# Nanobody Recognition of a Response Regulatory Domain

The target was a response regulatory domain-containing protein.

Target sequence: MSPTLPGNTGLPCRLILVVEDEPTIREFLCEILEDEGFATQGVPTADEALVFIDRHPEQVRLLLTDITMPGTLNGAGLANRVRERWPAMPVLVMSGYETPQSSGIRYPVSFIRKPWTIGQILDSVGDALKPEGGRLQ

Starting nanobody, numbered sequentially along the chain: EVQLVESGGGLVQAGGSLGLSCSASGLTSSIYLMGWYRQAPGKQREFVARITRRGRTKYADTVKGRFTISRDNAKNTVYLQMNSLKPEDTAVYYCSSWTEYAEQYWGQGTLVTVSS

No binding was measured; the structures and the effects described here are both the output of a structure prediction model.

## 1. Trp98→Ile

The first variant carried a single replacement in CDR3, Trp98→Ile. Its predicted binding was far weaker than that of the starting design, which remained the current lead. In the lead, the binder's Trp98 lay against Thr24, Ile25 and Phe28 on a helix of the target. With isoleucine there, the model gave no dependable placement of the variant, so no new contacts can be described. A likely reason is the loss of a broad aromatic surface: isoleucine is hydrophobic too, but it is smaller and has no ring to set against the target's Phe28.

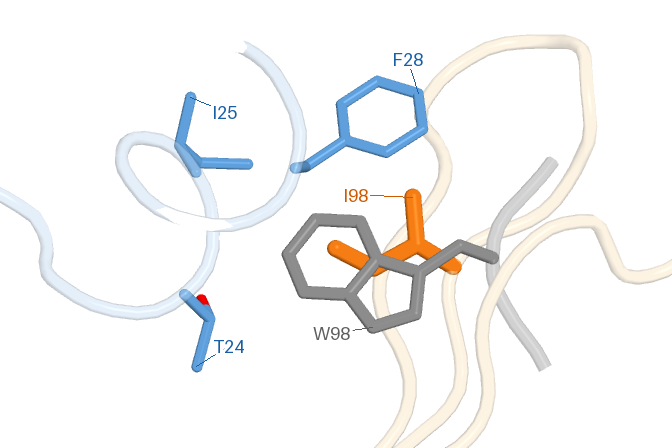
Trp98→Ile, with the old side chain in gray, the new one in orange and target residues Thr24, Ile25 and Phe28 in blue. Here and below, any dashes link polar atoms that lie close in one sampled model; the text goes by what most predictions agree on, which may be fewer bonds.

## 2. Leu33→Asp + Glu100→Thr + Tyr101→Val

This variant combined Leu33→Asp in CDR1 with Glu100→Thr and Tyr101→Val in CDR3. It was inferior by the score, and the current lead stayed the starting design. There, the binder's Leu33 touched the target's Phe28, Glu100 paired backbone to backbone with the target's Ile118 and also rested against it, and Tyr101 covered the target's Thr117. The variant's own pose was too uncertain to read. Aspartate would have put a negative charge beside an aromatic residue on a helix rich in acidic side chains, which may have hurt. Since the three replacements came together, the loss cannot be assigned to any one of them.

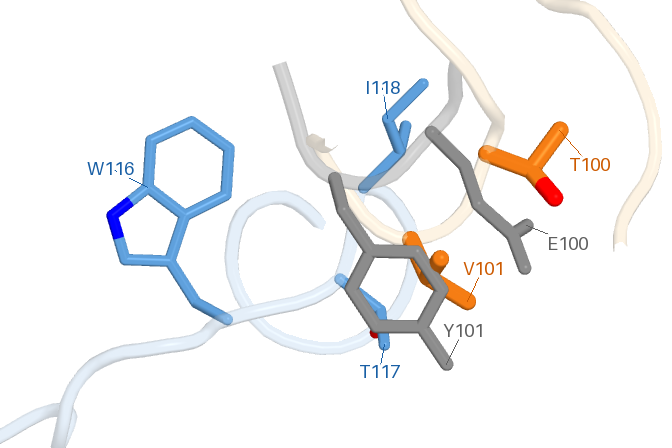
Glu100→Thr and Tyr101→Val, shown with target residues Trp116, Thr117 and Ile118.

## 3. Tyr32→Val + Glu100→Leu + Tyr101→Asn

Here Tyr32→Val in CDR1 was joined by Glu100→Leu and Tyr101→Asn in CDR3. Predicted affinity fell, and the starting design was kept as the current lead. Its Tyr32 had reached across the target's Phe28, Ile32, Asp35 and Ile118, with a hydrogen bond to Asp35. Glu100 had met the target's Ile118, and Tyr101 its Thr117. The model could not place this variant with confidence either. Valine has neither the ring nor the hydroxyl of tyrosine, so it probably could not replace that set of contacts, but the changes at 100 and 101 may have contributed just as much.

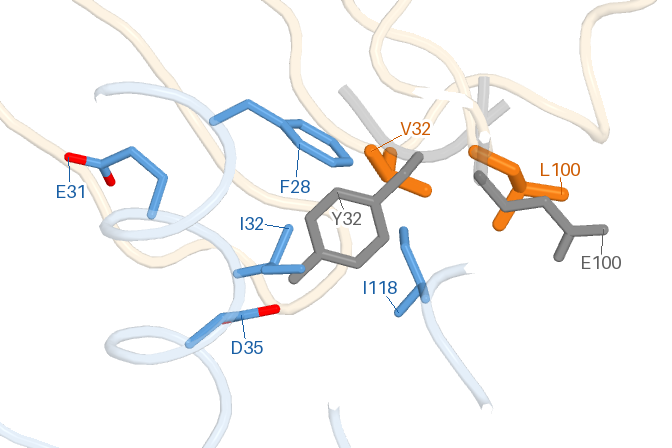
Tyr32→Val and Glu100→Leu, shown with target residues Phe28, Glu31, Ile32, Asp35 and Ile118.

## 4. Thr52→Leu

In CDR2, the replacement was Thr52→Leu. The variant was predicted to bind less well than the starting design, which was still the current lead. Thr52 of the binder had touched the target's Asp35 and formed a hydrogen bond with it. Leu52 stayed in contact with Asp35, but the hydrogen bond was gone. The probable reason is polarity: a hydrocarbon side chain offers nothing to a charged carboxylate, even when it sits right beside it.

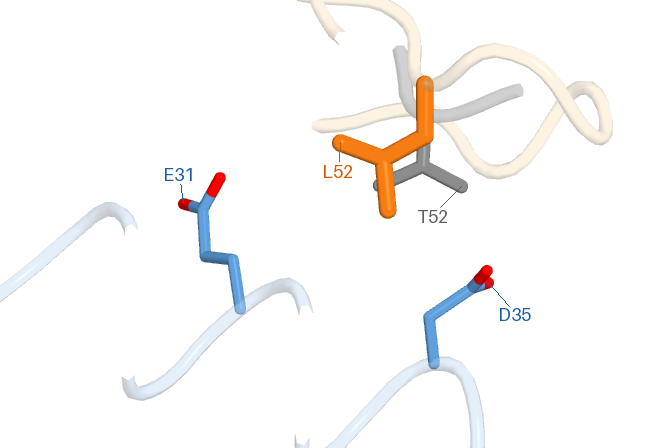
Thr52→Leu, shown with target residues Glu31 and Asp35.

## 5. Glu100→Tyr

Glu100→Tyr was made alone in CDR3. By the score it was inferior, and the starting design remained the current lead. Glu100 had contributed a backbone-to-backbone hydrogen bond with the target's Ile118, while also resting against that residue. For Tyr100 no trustworthy pose emerged, so it is unknown whether the backbone pairing survived. The replacement removed a negative charge and added a bulky ring. Loss of the charge may have mattered, although the contacts showed no charged partner for it on the target, so this inference is tentative.

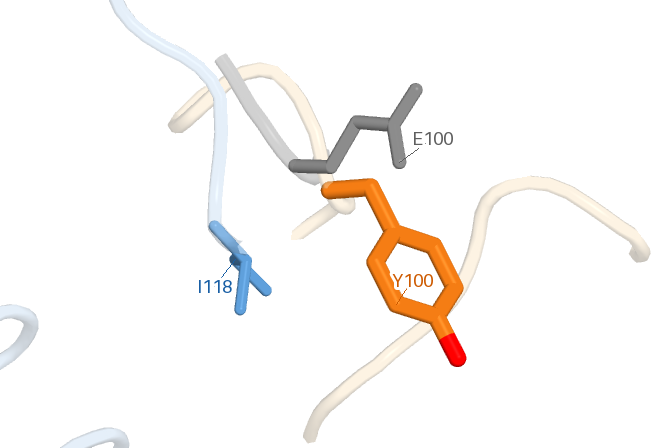
Glu100→Tyr, shown with target residue Ile118.

## 6. Tyr32→Arg

At CDR1 position 32, the replacement was Tyr32→Arg. Predicted binding was stronger than for the starting design, and this variant became the current lead. Arg32 kept the binder's contacts with the target's Phe28, Ile32 and Ile118 but gave up both the contact and the hydrogen bond with Asp35. Elsewhere, the binder's Glu100 now touched the target's Thr117, and its side chain formed a hydrogen bond to the backbone of Gly119. A positive charge near a strongly acidic helix may have helped in a general way, yet no salt bridge from Arg32 was seen, so the contacts explain the gain only in part.

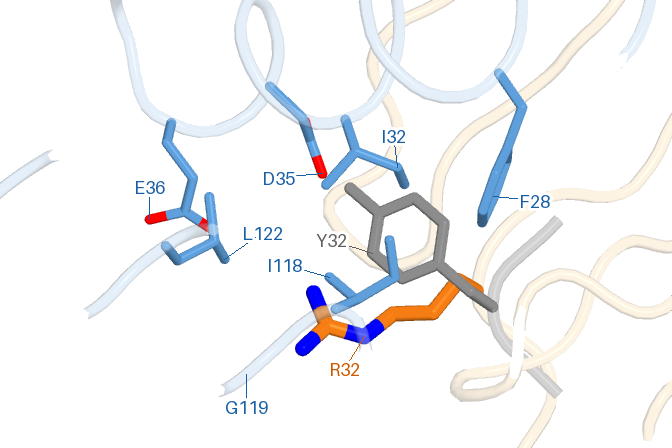
Tyr32→Arg, shown with target residues Phe28, Ile32, Asp35, Glu36, Ile118, Gly119 and Leu122.

## 7. Arg54→Tyr

With Arg32 in place, the next variant carried Arg54→Tyr in CDR2. Its predicted affinity fell, so the current lead was unchanged. Arg54 of the binder had rested on the target's Asp35 and formed a salt bridge with Glu36. Tyr54 kept the contact with Asp35 but could not form the salt bridge, and the binder's Arg32 lost its contact with the target's Phe28. The simplest inference is that an uncharged ring was a poor exchange for a positive charge next to two acidic residues.

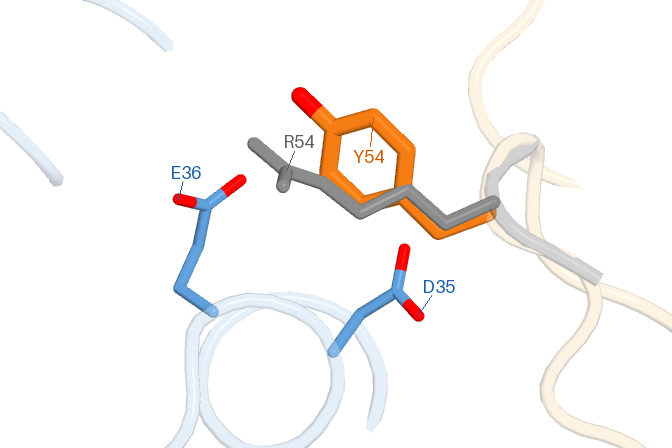
Arg54→Tyr, shown with target residues Asp35 and Glu36.

## 8. Arg32→Phe + Thr52→Arg + Arg54→Ser

Three replacements were made together: Arg32→Phe in CDR1, with Thr52→Arg and Arg54→Ser in CDR2. The variant was far superior by the score, and all three were carried forward in the new current lead. Phe32 lay against the target's Phe28, Glu31, Ile32, Asp35 and Ile118. Arg52 formed salt bridges with the target's Glu31, Glu34 and Asp35, while Ser54 kept no more than a marginal contact with Asp35.

Other parts of the binder shifted as well. Tyr37, a framework residue, now touched the target's Thr24 and hydrogen-bonded to Glu27, and Gln104 hydrogen-bonded to Thr24. In exchange, the binder's Arg56 lost its salt bridge with Glu34, and Glu100 its contact with Thr117. The positive charge of Arg52 among three acidic residues probably accounted for part of the gain, but the variant does not separate its share from that of Phe32 or Ser54.

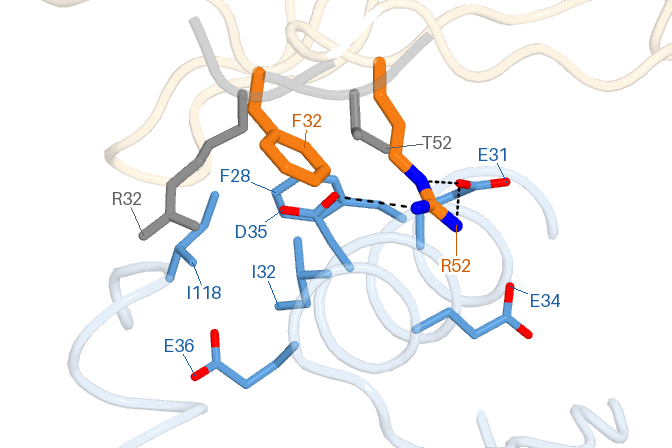
Arg32→Phe and Thr52→Arg, shown with target residues Phe28, Glu31, Ile32, Glu34, Asp35, Glu36 and Ile118.

## 9. Leu33→Tyr

The CDR1 replacement Leu33→Tyr was tested on this lead. Predicted binding was far weaker, and the lead did not change. Leu33 of the binder had been in contact with the target's Phe28 and Glu31. No reliable pose was obtained with Tyr33. Tyrosine is much larger than leucine and carries a polar hydroxyl, so it may not have fitted the space that leucine filled.

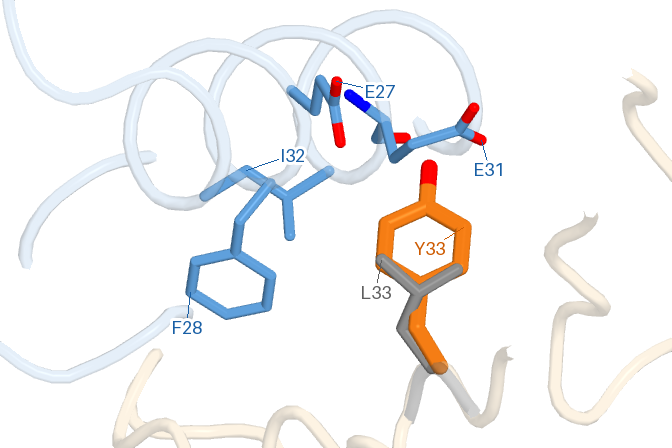
Leu33→Tyr, with the variant laid onto the earlier design's pose, near target residues Glu27, Phe28, Glu31 and Ile32.

## 10. Ala102→Leu

In CDR3, Ala102→Leu replaced a small hydrophobic side chain with a larger one. The variant was far inferior by the score, and the current lead was retained. Locally, contacts increased: Leu102 still touched the target's Phe28 and Trp116 and added Ile118, while the binder's Tyr101 gained the target's Pro115. Farther away, Phe32 lost its contacts with the target's Glu31 and Asp35, and Leu33 its contact with Glu31. The extra bulk probably pushed the CDR1 residues out of their places, so that the local gain came at a wider cost.

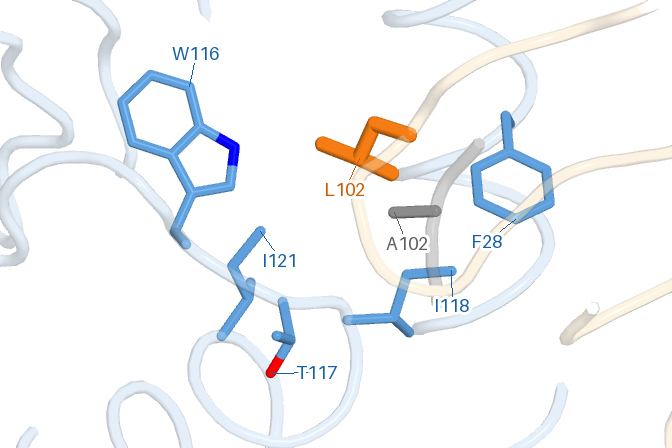
Ala102→Leu, shown with target residues Phe28, Trp116, Thr117, Ile118 and Ile121.

## 11. Glu100→Asp

Next came Glu100→Asp, also in CDR3. Predicted affinity rose, and the variant became the current lead, now with Asp100. In both versions the binder's residue 100 formed a backbone-to-backbone hydrogen bond with the target's Ile118, and no other contact changed. The replacement shortened the side chain and kept its negative charge. The contacts do not show why the shorter acid was preferred.

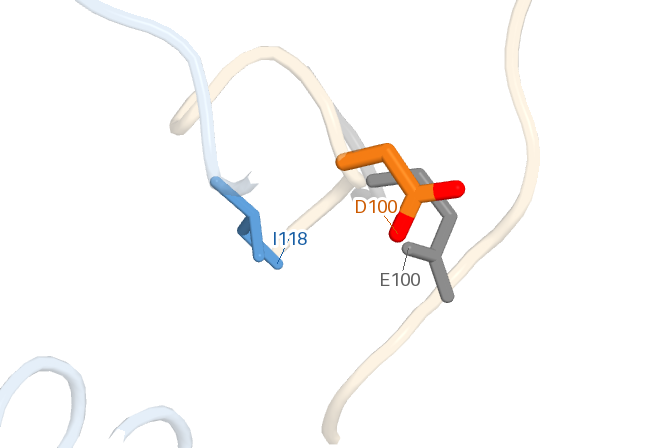
Glu100→Asp, shown with target residue Ile118.

## 12. Phe32→Tyr

On the Asp100 lead, Phe32→Tyr added one hydroxyl group to the CDR1 ring. Predicted binding was far weaker, and the lead stood. Phe32 had rested on the target's Phe28, Glu31, Ile32, Asp35 and Ile118. The model reached no settled pose for Tyr32. The hydroxyl may have been unwelcome in a largely hydrophobic contact, but the starting design had held a tyrosine at this position with a defined pose, so the size of the drop remains unexplained.

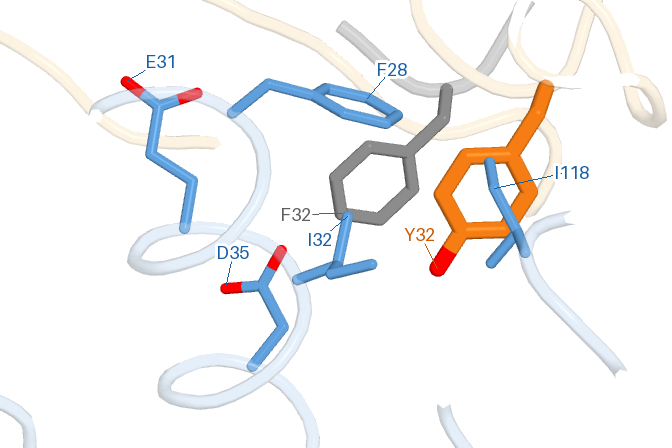
Phe32→Tyr, shown with target residues Phe28, Glu31, Ile32, Asp35 and Ile118.

## 13. Phe32→His

The same position then received Phe32→His. This variant too was far inferior by the score, leaving the current lead as it was. The contacts at stake were again those of the binder's Phe32 with the target's Phe28, Glu31, Ile32, Asp35 and Ile118, and again the predicted placement was not dependable. Histidine has a smaller, more polar ring, which probably covers the target's hydrophobic residues less well. Polarity cannot be the whole account, since Arg32 had been an improvement in the earlier setting.

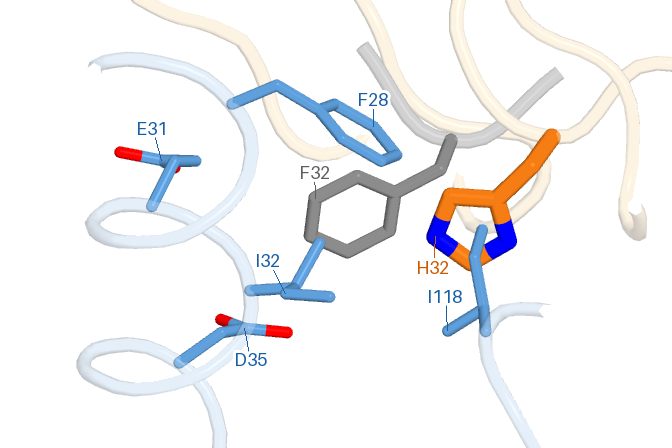
Phe32→His, shown with target residues Phe28, Glu31, Ile32, Asp35 and Ile118.

## 14. Phe32→Tyr + Arg52→Ala + Tyr101→Phe

This variant joined Phe32→Tyr in CDR1 and Arg52→Ala in CDR2 to Tyr101→Phe in CDR3. Predicted affinity fell by a large margin, and the lead was not replaced. Arg52 of the binder had held salt bridges with the target's Glu31, Glu34 and Asp35, and Tyr101 had touched the target's Thr117. The new pose could not be trusted. Alanine cannot form a salt bridge, which probably contributed to the loss. Phe32→Tyr had been just as unfavorable by itself, however, so the separate effects of Ala52 and Phe101 remain unknown.

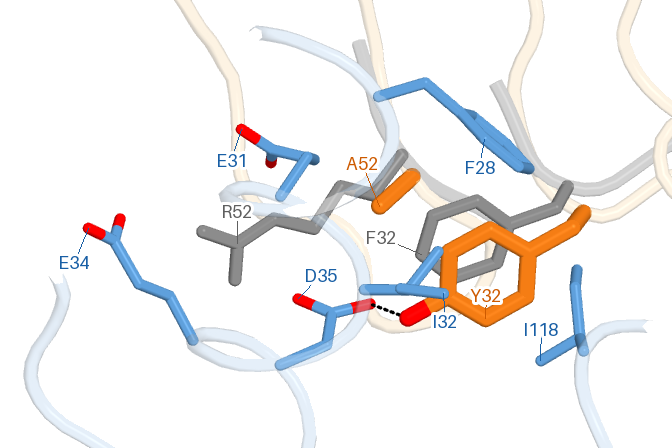
Phe32→Tyr and Arg52→Ala, shown with target residues Phe28, Glu31, Ile32, Glu34, Asp35 and Ile118.

## 15. Ala102→Gly

Ala102→Gly removed a single methyl group from CDR3. The variant was predicted to bind far more weakly, and the current lead was kept. Ala102 of the binder had touched the target's Phe28 and Trp116; with Gly102, no firm pose was found. Glycine has no side chain to offer those two aromatic residues and makes the backbone more flexible, and either property may have counted against it.

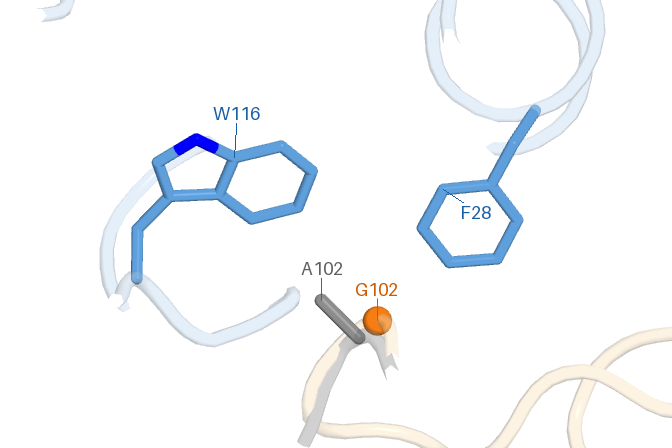
Ala102→Gly, shown with target residues Phe28 and Trp116.

## 16. Arg52→Tyr

The last variant carried Arg52→Tyr in CDR2. It was far inferior by the score, and the lead with Asp100 remained in place. Tyr52 still touched the target's Glu31 and Asp35, but all three salt bridges of Arg52 were lost, as was its contact with Glu34. The binder's Leu33 also lost its contact with Glu31, and Tyr37 both its contact with Thr24 and its hydrogen bond to Glu27. An uncharged ring probably could not make up for a positive charge among these acidic residues.

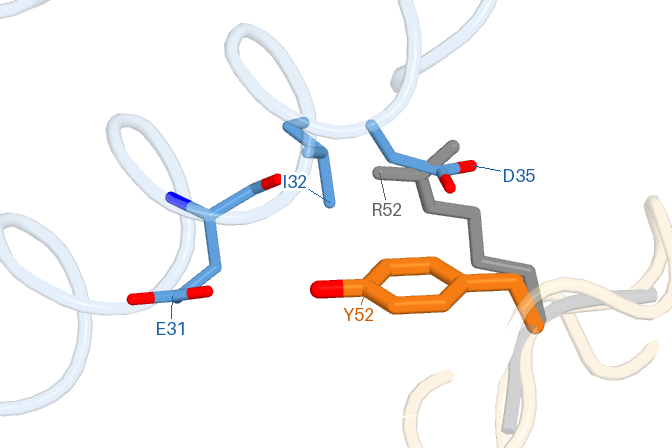
Arg52→Tyr, with the old binder laid onto the new pose, near target residues Glu31, Ile32 and Asp35.

## The Final Design

The overall best was the variant from section 11. It differed from the starting design by Tyr32→Phe, Thr52→Arg, Arg54→Ser and Glu100→Asp, and its predicted binding was far stronger.

Final nanobody: EVQLVESGGGLVQAGGSLGLSCSASGLTSSIFLMGWYRQAPGKQREFVARIRRSGRTKYADTVKGRFTISRDNAKNTVYLQMNSLKPEDTAVYYCSSWTDYAEQYWGQGTLVTVSS

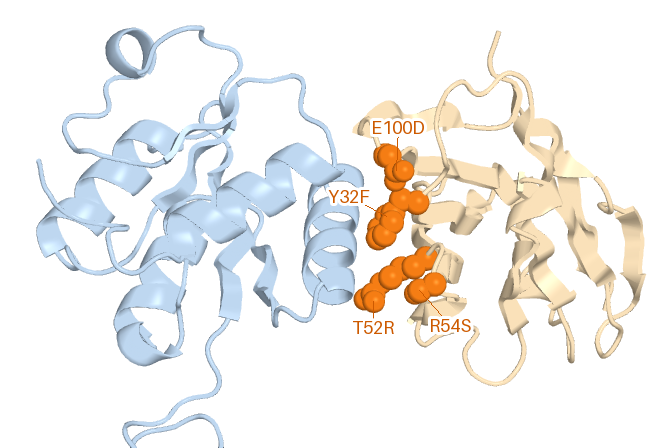
The whole final complex, with the target in pale blue, the binder in pale orange and the side chains that differ from the start as orange spheres.

## What This Target Wants from a Binder

The predictions favored a binder that joined a hydrophobic center to a positively charged rim. At the center was the target's Phe28, touched by the binder's Phe32, Leu33, Trp98 and Ala102. Position 98 favored a large aromatic side chain, and isoleucine was a poor substitute. Position 32 favored phenylalanine in the final setting, where tyrosine and histidine both fared far worse; arginine had been better than tyrosine earlier, so the preference depended on the surroundings. Position 33 favored leucine over tyrosine, while aspartate was tried only in company. Position 102 favored alanine: both the larger leucine and the smaller glycine were strongly disfavored.

The rim faced the target's acidic residues Glu27, Glu31, Glu34 and Asp35. Position 52 favored arginine. Tyrosine was much worse there, and leucine was worse than the original threonine. The binder's Arg50 and Lys58 also formed salt bridges with this acidic stretch, though neither was ever varied. At position 54, arginine was better than tyrosine early on, yet serine was accepted once Arg52 was present, as part of a joint change.

Position 100, which paired through its backbone with the target's Ile118, favored a short acidic side chain. Tyrosine was worse there, and threonine and leucine appeared only in weaker combinations. Tyr101 was never varied alone, so its importance is open.

For a new binder, the predictions therefore favor keeping the aromatic and small hydrophobic residues that surround Phe28, and placing positive charge opposite the acidic helix. They advise against uncharged side chains at position 52 and against any change of size at position 102.